Mutating a nanobody against a DUF4391 domain-containing protein

The starting design is a nanobody that sits against a helical surface of a DUF4391 domain-containing protein from Siminovitchia fortis, making most of its contacts through CDR1 and CDR3. All structures and outcomes here are computed predictions, and none is a measurement.

Target: FSQTQLYQRLEPFLYLVTRFYFRNSGLFEIKDDEGEIYKLQQEQKKQLDFGEKMELHMKIKRLEQQITSKLEKIKELC

Starting nanobody: QVQLVESGGGLVQAGGSLTLSCVASGRGFSRYSVGWFRQAPGKEREFVAAITGGDGDTNYADSVKGRFTISRDDAKNTVYLQMNSLKPEETAVYYCAASLSGFGLEEPRFYSYWGQGTQVTVSS

Predicted structure:
Amino acid sequence: FSQTQLYQRLEPFLYLVTRFYFRNSGLFEIKDDEGEIYKLQQEQKKQLDFGEKMELHMKIKRLEQQITSKLEKIKELC
Amino acid sequence: QVQLVESGGGLVQAGGSLTLSCVASGRGFSRYSVGWFRQAPGKEREFVAAITGGDGDTNYADSVKGRFTISRDDAKNTVYLQMNSLKPEETAVYYCAASLSGFGLEEPRFYSYWGQGTQVTVSS
């Protein structure tokens, strides 16, 4: 095969590998955010004060919005 | 992001039974608490029942205790509402909703995602 023919055969795979790398990086960030949500959910269960439960609710909601945004970015890279 | 779809609504005679399903799509459904609400024409949306993510603790409105049962099957991403001994005044559109919080589940404001609703009509 010429170098041109080899490049034409490999370019689709390079594109695919690059897309998987960015998706995997984004998925790791999402897993970290999900882990933080779990910790906040456990802390929320322990609190008796309505104000503290509400503060944790808002933090959980912000992390949920971050996950949604990151998932939308991953879809765009597809 | 979670999308919710209700099903199982319909026409039933008073004293009859009906099972509603709430099917979710999205990541991590097992961590979400799910609530059922209902709204009759001209009335405010009313809490019916909720089941927490993780522990699966249940809570019911006093008006449905002993007649309605909420359950979940996380493998199918589905929450069920079994409604027995239905009364005509329970005619309403029933909505499922999802939240990552485990408190305040009787209040619609704590739920981030809502289904489009399913009509339940109880004839006398």

Numbering runs sequentially along each chain, without an antibody scheme. In CDR1, Arg27 and Arg31 form salt bridges with the target's Glu34. In CDR2, Asp55 pairs with the target's Lys45. CDR3 supplies Leu100, Phe103 and Phe110 for nonpolar contact, with hydrogen bonds from Ser101 and the Gly102 backbone. Each design mutates the incumbent, meaning the best nanobody so far, and is compared with it.

The first design combines F103Y and F110L in CDR3. Phe103 lies against the target's Gln44, Phe50, Lys53, Met54 and His57, and Phe110 shares Met54 and His57. The pair is expected to hurt. No reliable binding position emerges, so there are no new contacts to read. Either adding a hydroxyl to one ring or trading the other for a smaller side chain could disturb this patch.

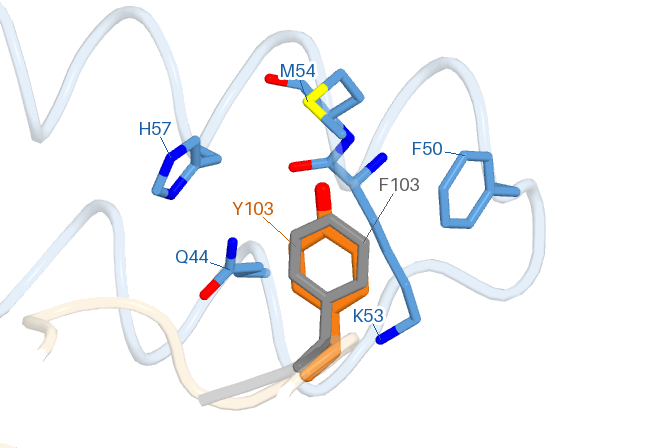
F103Y near target Gln44, Phe50, Lys53, Met54 and His57, with the old side chain gray, the new one orange and the target's residues blue. Throughout, dashed lines are the polar contacts of just the one model drawn; the text follows the consensus of the predictions, so the two can differ.

Next comes F103Y alone, changing the ring beside the target's Phe50 and Met54 while keeping Phe110. This is also expected to hurt, and the placement is again uncertain. The hydroxyl is therefore enough to cause a setback, perhaps because it needs room and a hydrogen-bond partner that this fairly greasy spot does not offer.

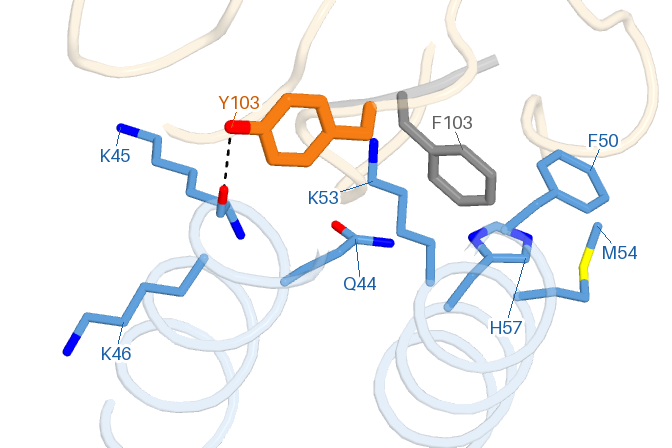
F103Y among target Gln44, Phe50, Lys53, Met54 and His57.

R31Y replaces a CDR1 arginine that leans on the target's Glu34, forms a salt bridge with it and hydrogen-bonds to Gln41 through its backbone. The expected effect is neutral, and the incumbent stays. Tyr31 keeps the backbone bond and rests against the target's Glu34 and Tyr38, while Arg27 picks up the target's Ile30. The added surface contact may offset the lost charge pair.

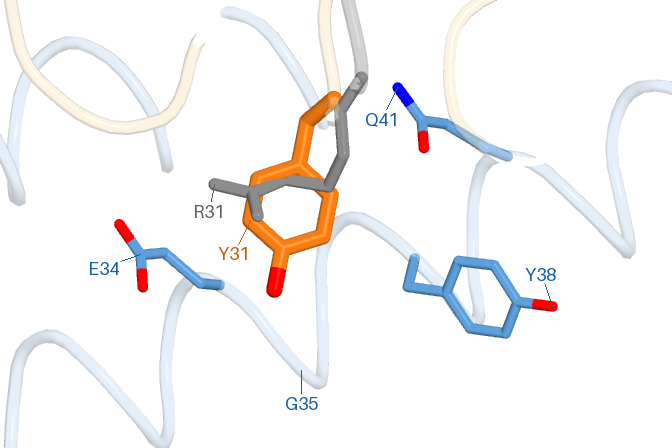
R31Y beside target Glu34, Tyr38 and Gln41.

R27Y and S101Y put a tyrosine in each of two loops. Arg27 pairs with the target's Glu34 and touches Leu71, while Ser101 sits against the target's His57 and hydrogen-bonds to it and Gln44. Together they are expected to hurt badly. The nanobody cannot be placed with confidence. Losing the salt bridge and crowding a small polar site are both plausible causes.

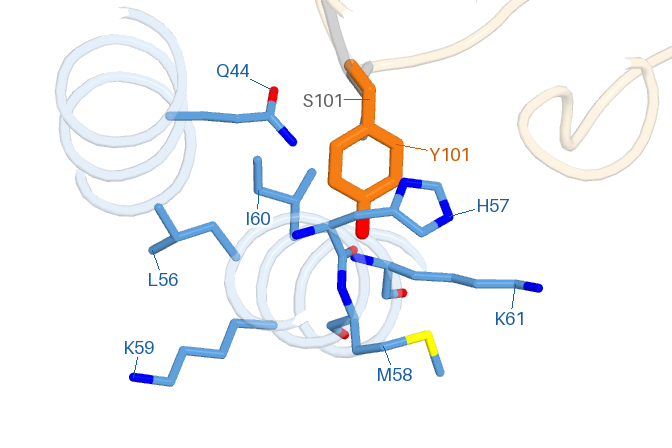
S101Y laid onto the earlier design's pose, near target Gln44, His57 and Ile60.

Another design pairs D55H with L100A. Asp55 makes the salt bridge to the target's Lys45, and Leu100 nestles against the target's Ile37, Ile60 and Glu64, its backbone bonded to Gln41. The combination is expected to hurt, and it gives no dependable pose. Histidine gives up the negative charge and alanine gives up most of a hydrophobic side chain, so either could be responsible.

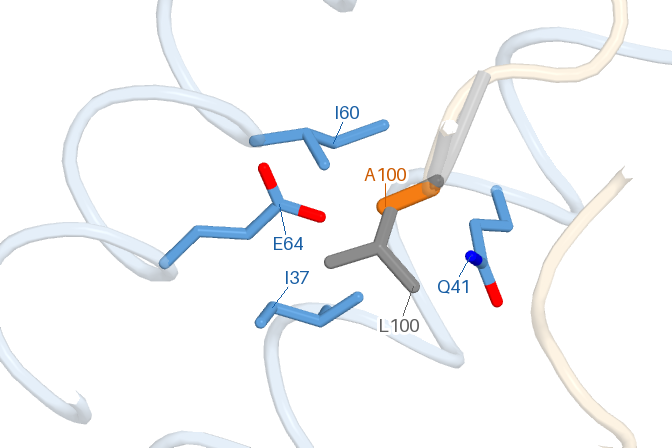
L100A with target Ile37, Gln41, Ile60 and Glu64.

D55E lengthens the acid that pairs with the target's Lys45, and it comes with F103Y at the ring beside the target's Phe50 and Met54. The result is expected to hurt, with the binding position unresolved. Since F103Y does as much by itself, this says little about glutamate at position 55.

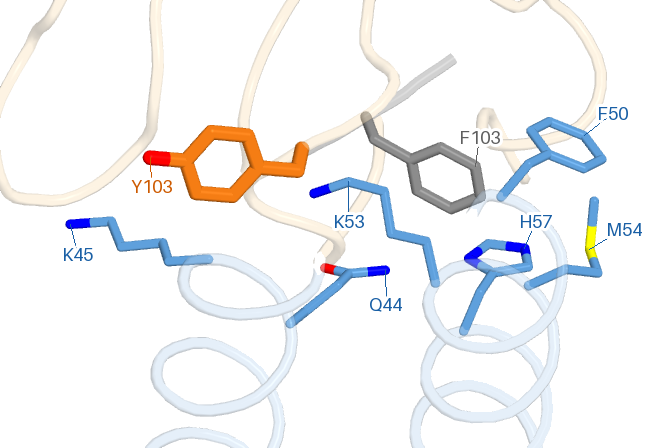
F103Y surrounded by target Gln44, Lys45, Phe50, Lys53, Met54 and His57.

S101D and G102L change neighboring CDR3 residues. Ser101 hydrogen-bonds to the target's Gln44 and His57, and Gly102 reaches Gln44 only through its backbone. This pair is expected to help, and it becomes the incumbent. Asp101 keeps both hydrogen-bond partners and sits closer against Gln44. Leu102 keeps the backbone bond and lays its side chain along the target's Gln41 and Lys45, although Phe103 loses contact with His57. Long polar side chains have carbon-rich stems that leucine can cover, which may explain the gain, but the credit belongs to the pair.

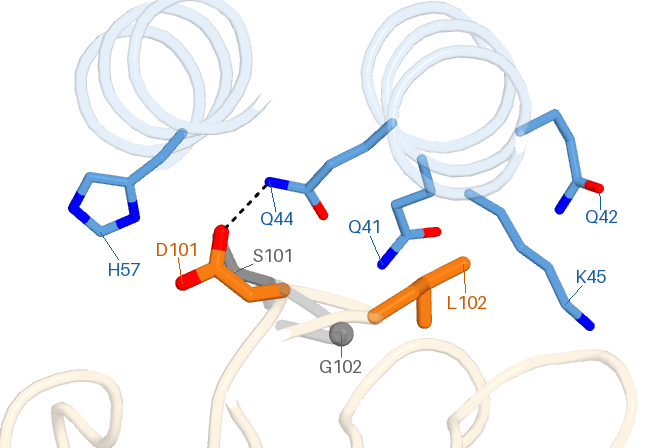
S101D and G102L next to target Gln41, Gln44, Lys45 and His57.

G104I adds a branched side chain to a CDR3 glycine that has no lasting contact with the target. It is expected to hurt severely, and no trustworthy pose is found. The contacts do not explain this. Glycine can adopt backbone angles that isoleucine cannot, so the loop may need it to present the neighboring Phe103.

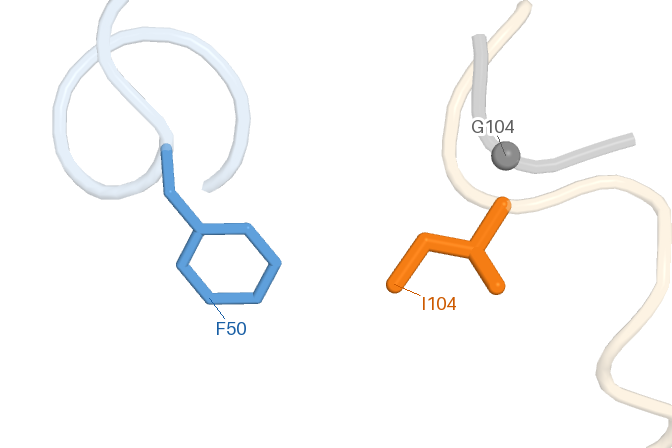
G104I near target Phe50.

G28A adds a methyl group to a CDR1 glycine that likewise makes no consistent target contact. This one is expected to help and is carried forward. Ala28 only grazes the target's Glu34, which seems too little to account for the gain. Alanine may instead steady the loop beside Arg27.

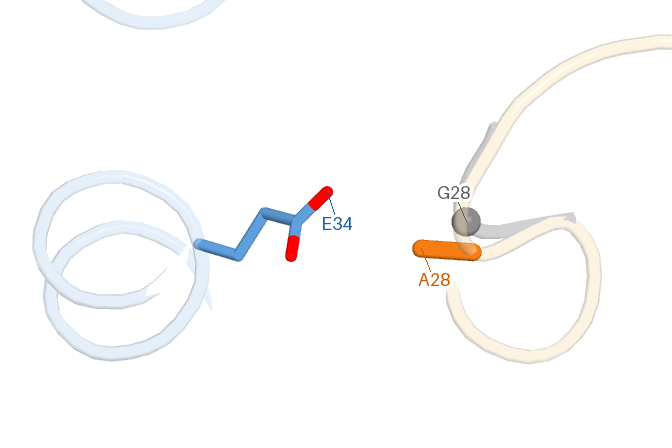
G28A near target Glu34.

Y32A and L100A trim two side chains. Tyr32, in CDR1, rests on the target's Glu64 and hydrogen-bonds to it, while Leu100 contacts the target's Ile37, Ile60 and Glu64. The double truncation is expected to hurt a great deal, leaving the nanobody without a convincing placement. Removing both probably hollows out the middle of the interface, though their shares cannot be separated.

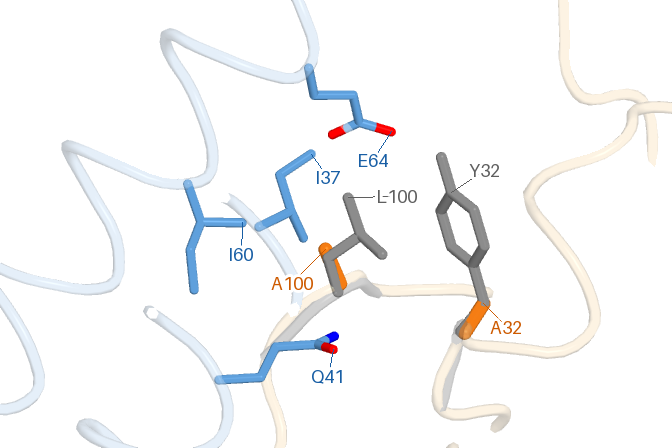
L100A and Y32A laid onto the earlier design's pose, with target Ile37, Gln41, Ile60 and Glu64.

D101S restores serine where Asp101 hydrogen-bonds to the target's Gln44 and His57, and S112D changes a CDR3 serine that just brushes the target's Glu64. Expect this combination to hurt badly. Ser101 now hardly reaches either partner. Asp112 gains a salt bridge to the target's Lys61 but brings its negative charge close to Glu64. Repulsion there, the weakened contacts at 101, or both may outweigh the new bridge.

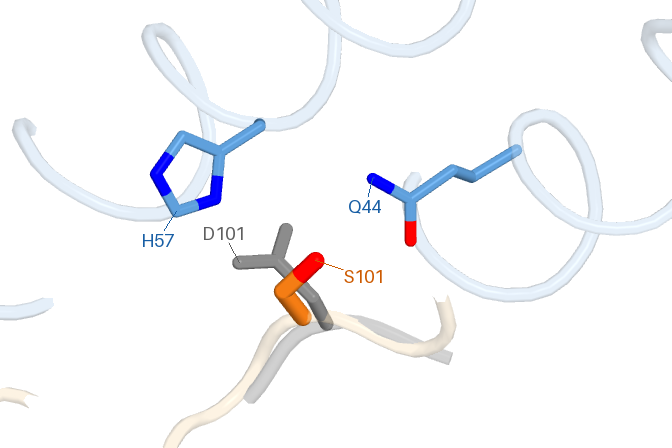
D101S facing target Gln44 and His57.

L100H puts a polar ring in place of the leucine against the target's Ile37, Ile60 and Glu64. It is expected to hurt greatly. His100 actually keeps those neighbors and the backbone bond to the target's Gln41, and it adds a hydrogen bond to Glu64. Phe103 and Ser112 gain contacts too, but Gln1 leaves the target's Thr68 and Arg27 leaves its Ile30 and Leu71. Histidine likely fits poorly between two isoleucines, and a new hydrogen bond need not repay the cost of burying a polar group.

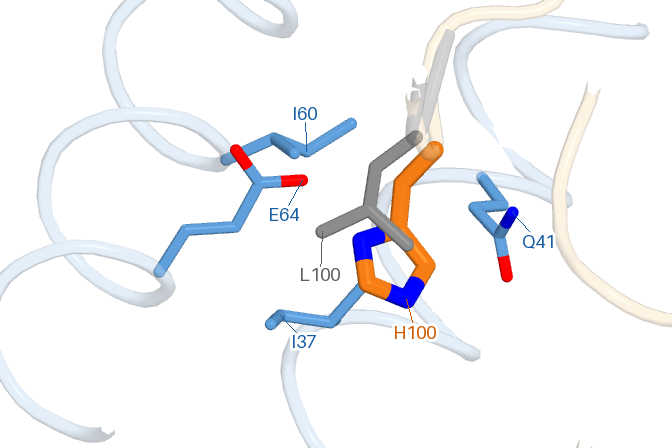
L100H among target Ile37, Gln41, Ile60 and Glu64.

Y32A returns with L102T. Tyr32 bonds to the target's Glu64, and Leu102 covers the target's Gln41 and Lys45 while its backbone bonds to Gln44. These mutations are expected to hurt substantially, and the pose becomes unreliable. Both shorten a contacting side chain, and threonine's branching near the backbone might also strain CDR3. Neither is isolated here.

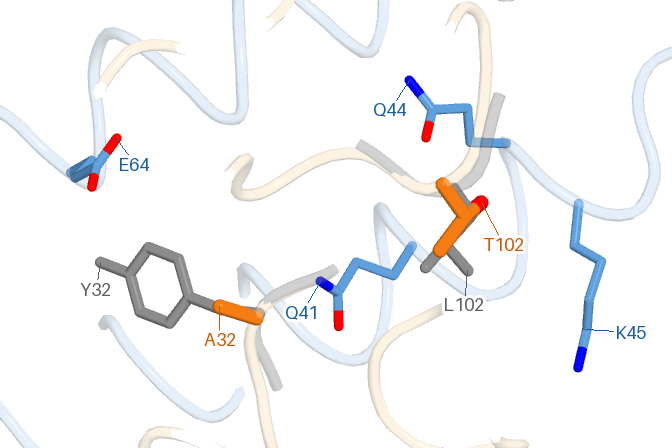
L102T and Y32A laid onto the earlier design's pose, near target Gln41, Gln44, Lys45 and Glu64.

R27S is tried with S112P. Arg27 now lies along the target's Ile30 and Leu71 as well as pairing with Glu34, whereas Ser112 only skims the target's Glu64. The pair is expected to hurt heavily, and no clear binding position remains. Serine lacks arginine's reach and charge, and proline could separately distort the base of CDR3.

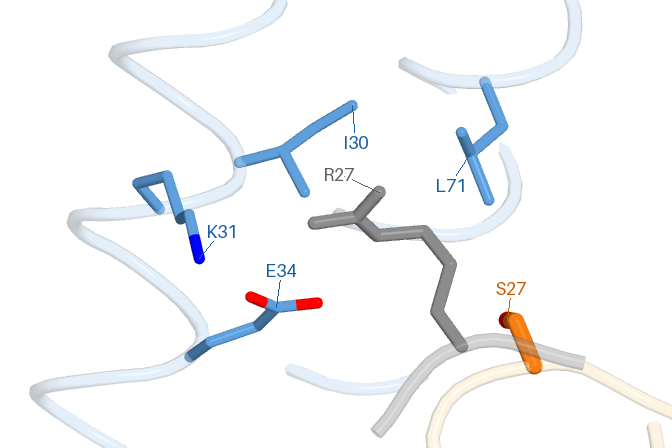
R27S with target Ile30, Lys31, Glu34 and Leu71.

R27A and Y32R move an arginine within CDR1, replacing Arg27 at the target's Ile30, Glu34 and Leu71 and Tyr32 at its Glu64. The swap is expected to hurt. Ala27 retains only Leu71, while Arg32 forms a salt bridge with Glu64. Ala28 gains contact and a backbone bond with the target's Glu34, and Arg31 reaches its Ile37. These additions apparently fall short of replacing what the two original side chains provide.

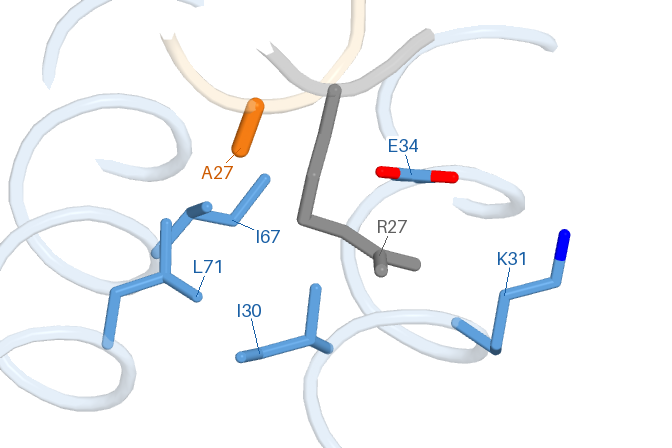
R27A beside target Ile30, Glu34, Ile67 and Leu71.

R27N changes only the arginine that spans the target's Ile30, Glu34 and Leu71. On its own, it is expected to hurt severely. Asn27 has no persistent contact, and the nanobody shifts. Arg31 takes up a salt bridge with the target's Glu34 but loses Tyr38 and Gln41, and Gln1 loses the target's Thr68. Phe103 and Glu107 find the target's Lys45 and Phe50, respectively. Arginine's long stem and charged tip seem to hold this end of the interface in register.

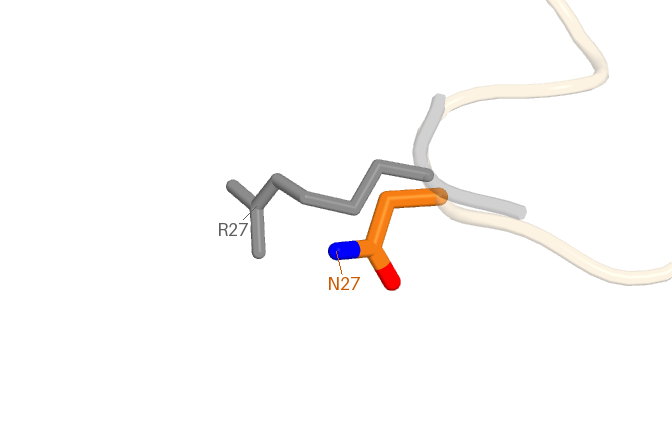
R27N, with the old binder laid onto the new pose and no target residue close enough to draw.

R31L comes with Y113Q. In the incumbent, Arg31 touches the target's Tyr38 and bonds to Gln41 through its backbone, without its original salt bridge. Tyr113, in CDR3, lies against the target's Glu64 and hydrogen-bonds to it. The two mutations are expected to help, giving a new incumbent. Leu31 keeps the backbone bond and contacts both Glu34 and Tyr38, while Gln113 makes no steady contact. Ala28 settles against the target's Glu34 and Phe103 against its Met54. A snugger fit may explain the gain, although neither mutation can claim it alone.

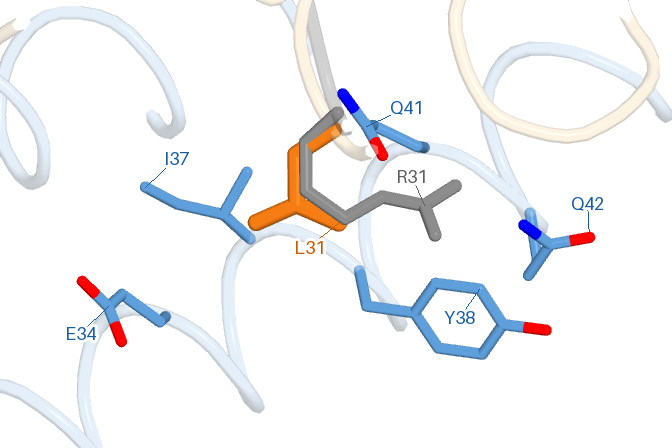
R31L among target Glu34, Ile37, Tyr38 and Gln41.

D101Y replaces the aspartate that sits against the target's His57 and hydrogen-bonds to it and Gln44. This is expected to hurt badly. Tyr101 touches the target's Met54 and His57 but makes neither hydrogen bond. Leu31 gains the target's Ile37 as Leu100 loses it, Leu102 loses its backbone bond to Gln44, and Phe103 loses Met54. The large ring probably pushes its CDR3 neighbors out of place, which would also fit the earlier S101Y design.

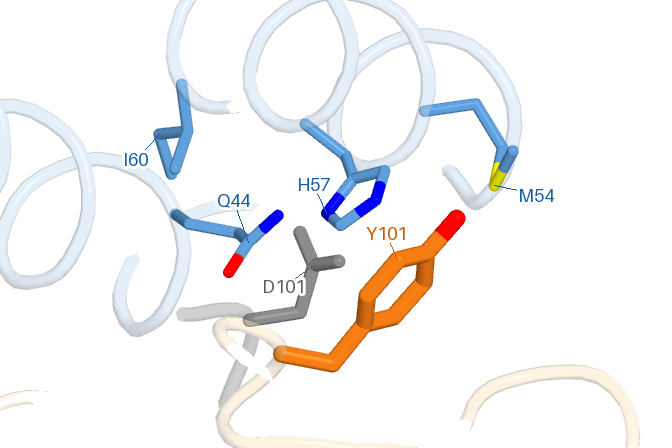
D101Y near target Gln44, Met54, His57 and Ile60.

The best design overall carries G28A, R31L, S101D, G102L and Y113Q. Together they are expected to help greatly relative to the start, and the predicted interface is confident.

Final nanobody: QVQLVESGGGLVQAGGSLTLSCVASGRAFSLYSVGWFRQAPGKEREFVAAITGGDGDTNYADSVKGRFTISRDDAKNTVYLQMNSLKPEETAVYYCAASLDLFGLEEPRFYSQWGQGTQVTVSS

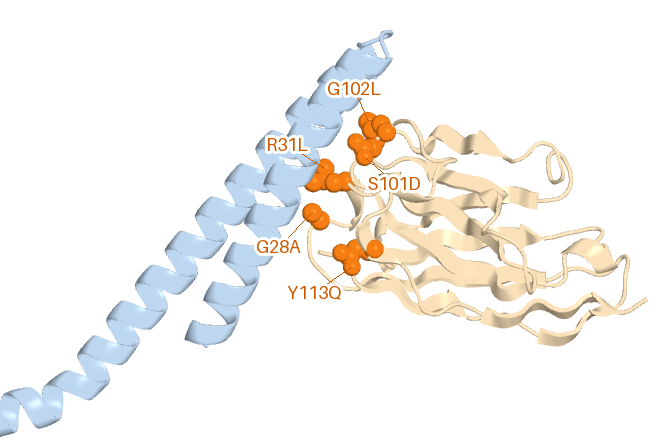
The final complex, with the target pale blue, the nanobody pale orange and the side chains that differ from the start as orange spheres.

For this target, the predictions favor a long, positively charged side chain at nanobody position 27, where arginine covers the target's Ile30 and Leu71 and pairs with Glu34. In CDR3, they favor leucine at 100 against the target's Ile37 and Ile60, a small hydrogen-bonding residue at 101 for its Gln44 and His57, and phenylalanine at 103 against its Phe50 and Met54. Asp101 does best alongside Leu102, which covers the target's Gln41 and Lys45. Alanine is preferred to glycine at 28. Position 31 needs no charge, since tyrosine and leucine both reach the target's Tyr38 and keep the backbone bond to Gln41.

Asp55 at the target's Lys45 and Phe110 at its Met54 and His57 remain in the final interface, though neither is tested alone. Around the target's Glu64, the nanobody's Gln1, Leu100 and Ser112 make the final contacts, and Tyr113 proves dispensable alongside R31L. Tyr32 is worth keeping as a precaution, because every design that replaces it fares worse, always with a second mutation present.

The predictions argue against shortening Arg27, against histidine at 100, against tyrosine at 101 or 103, and against isoleucine in place of Gly104. An acid at 112, close to the target's Glu64, is also suspect. Throughout, they favor keeping the existing fit over gaining a hydrogen bond or salt bridge at its expense.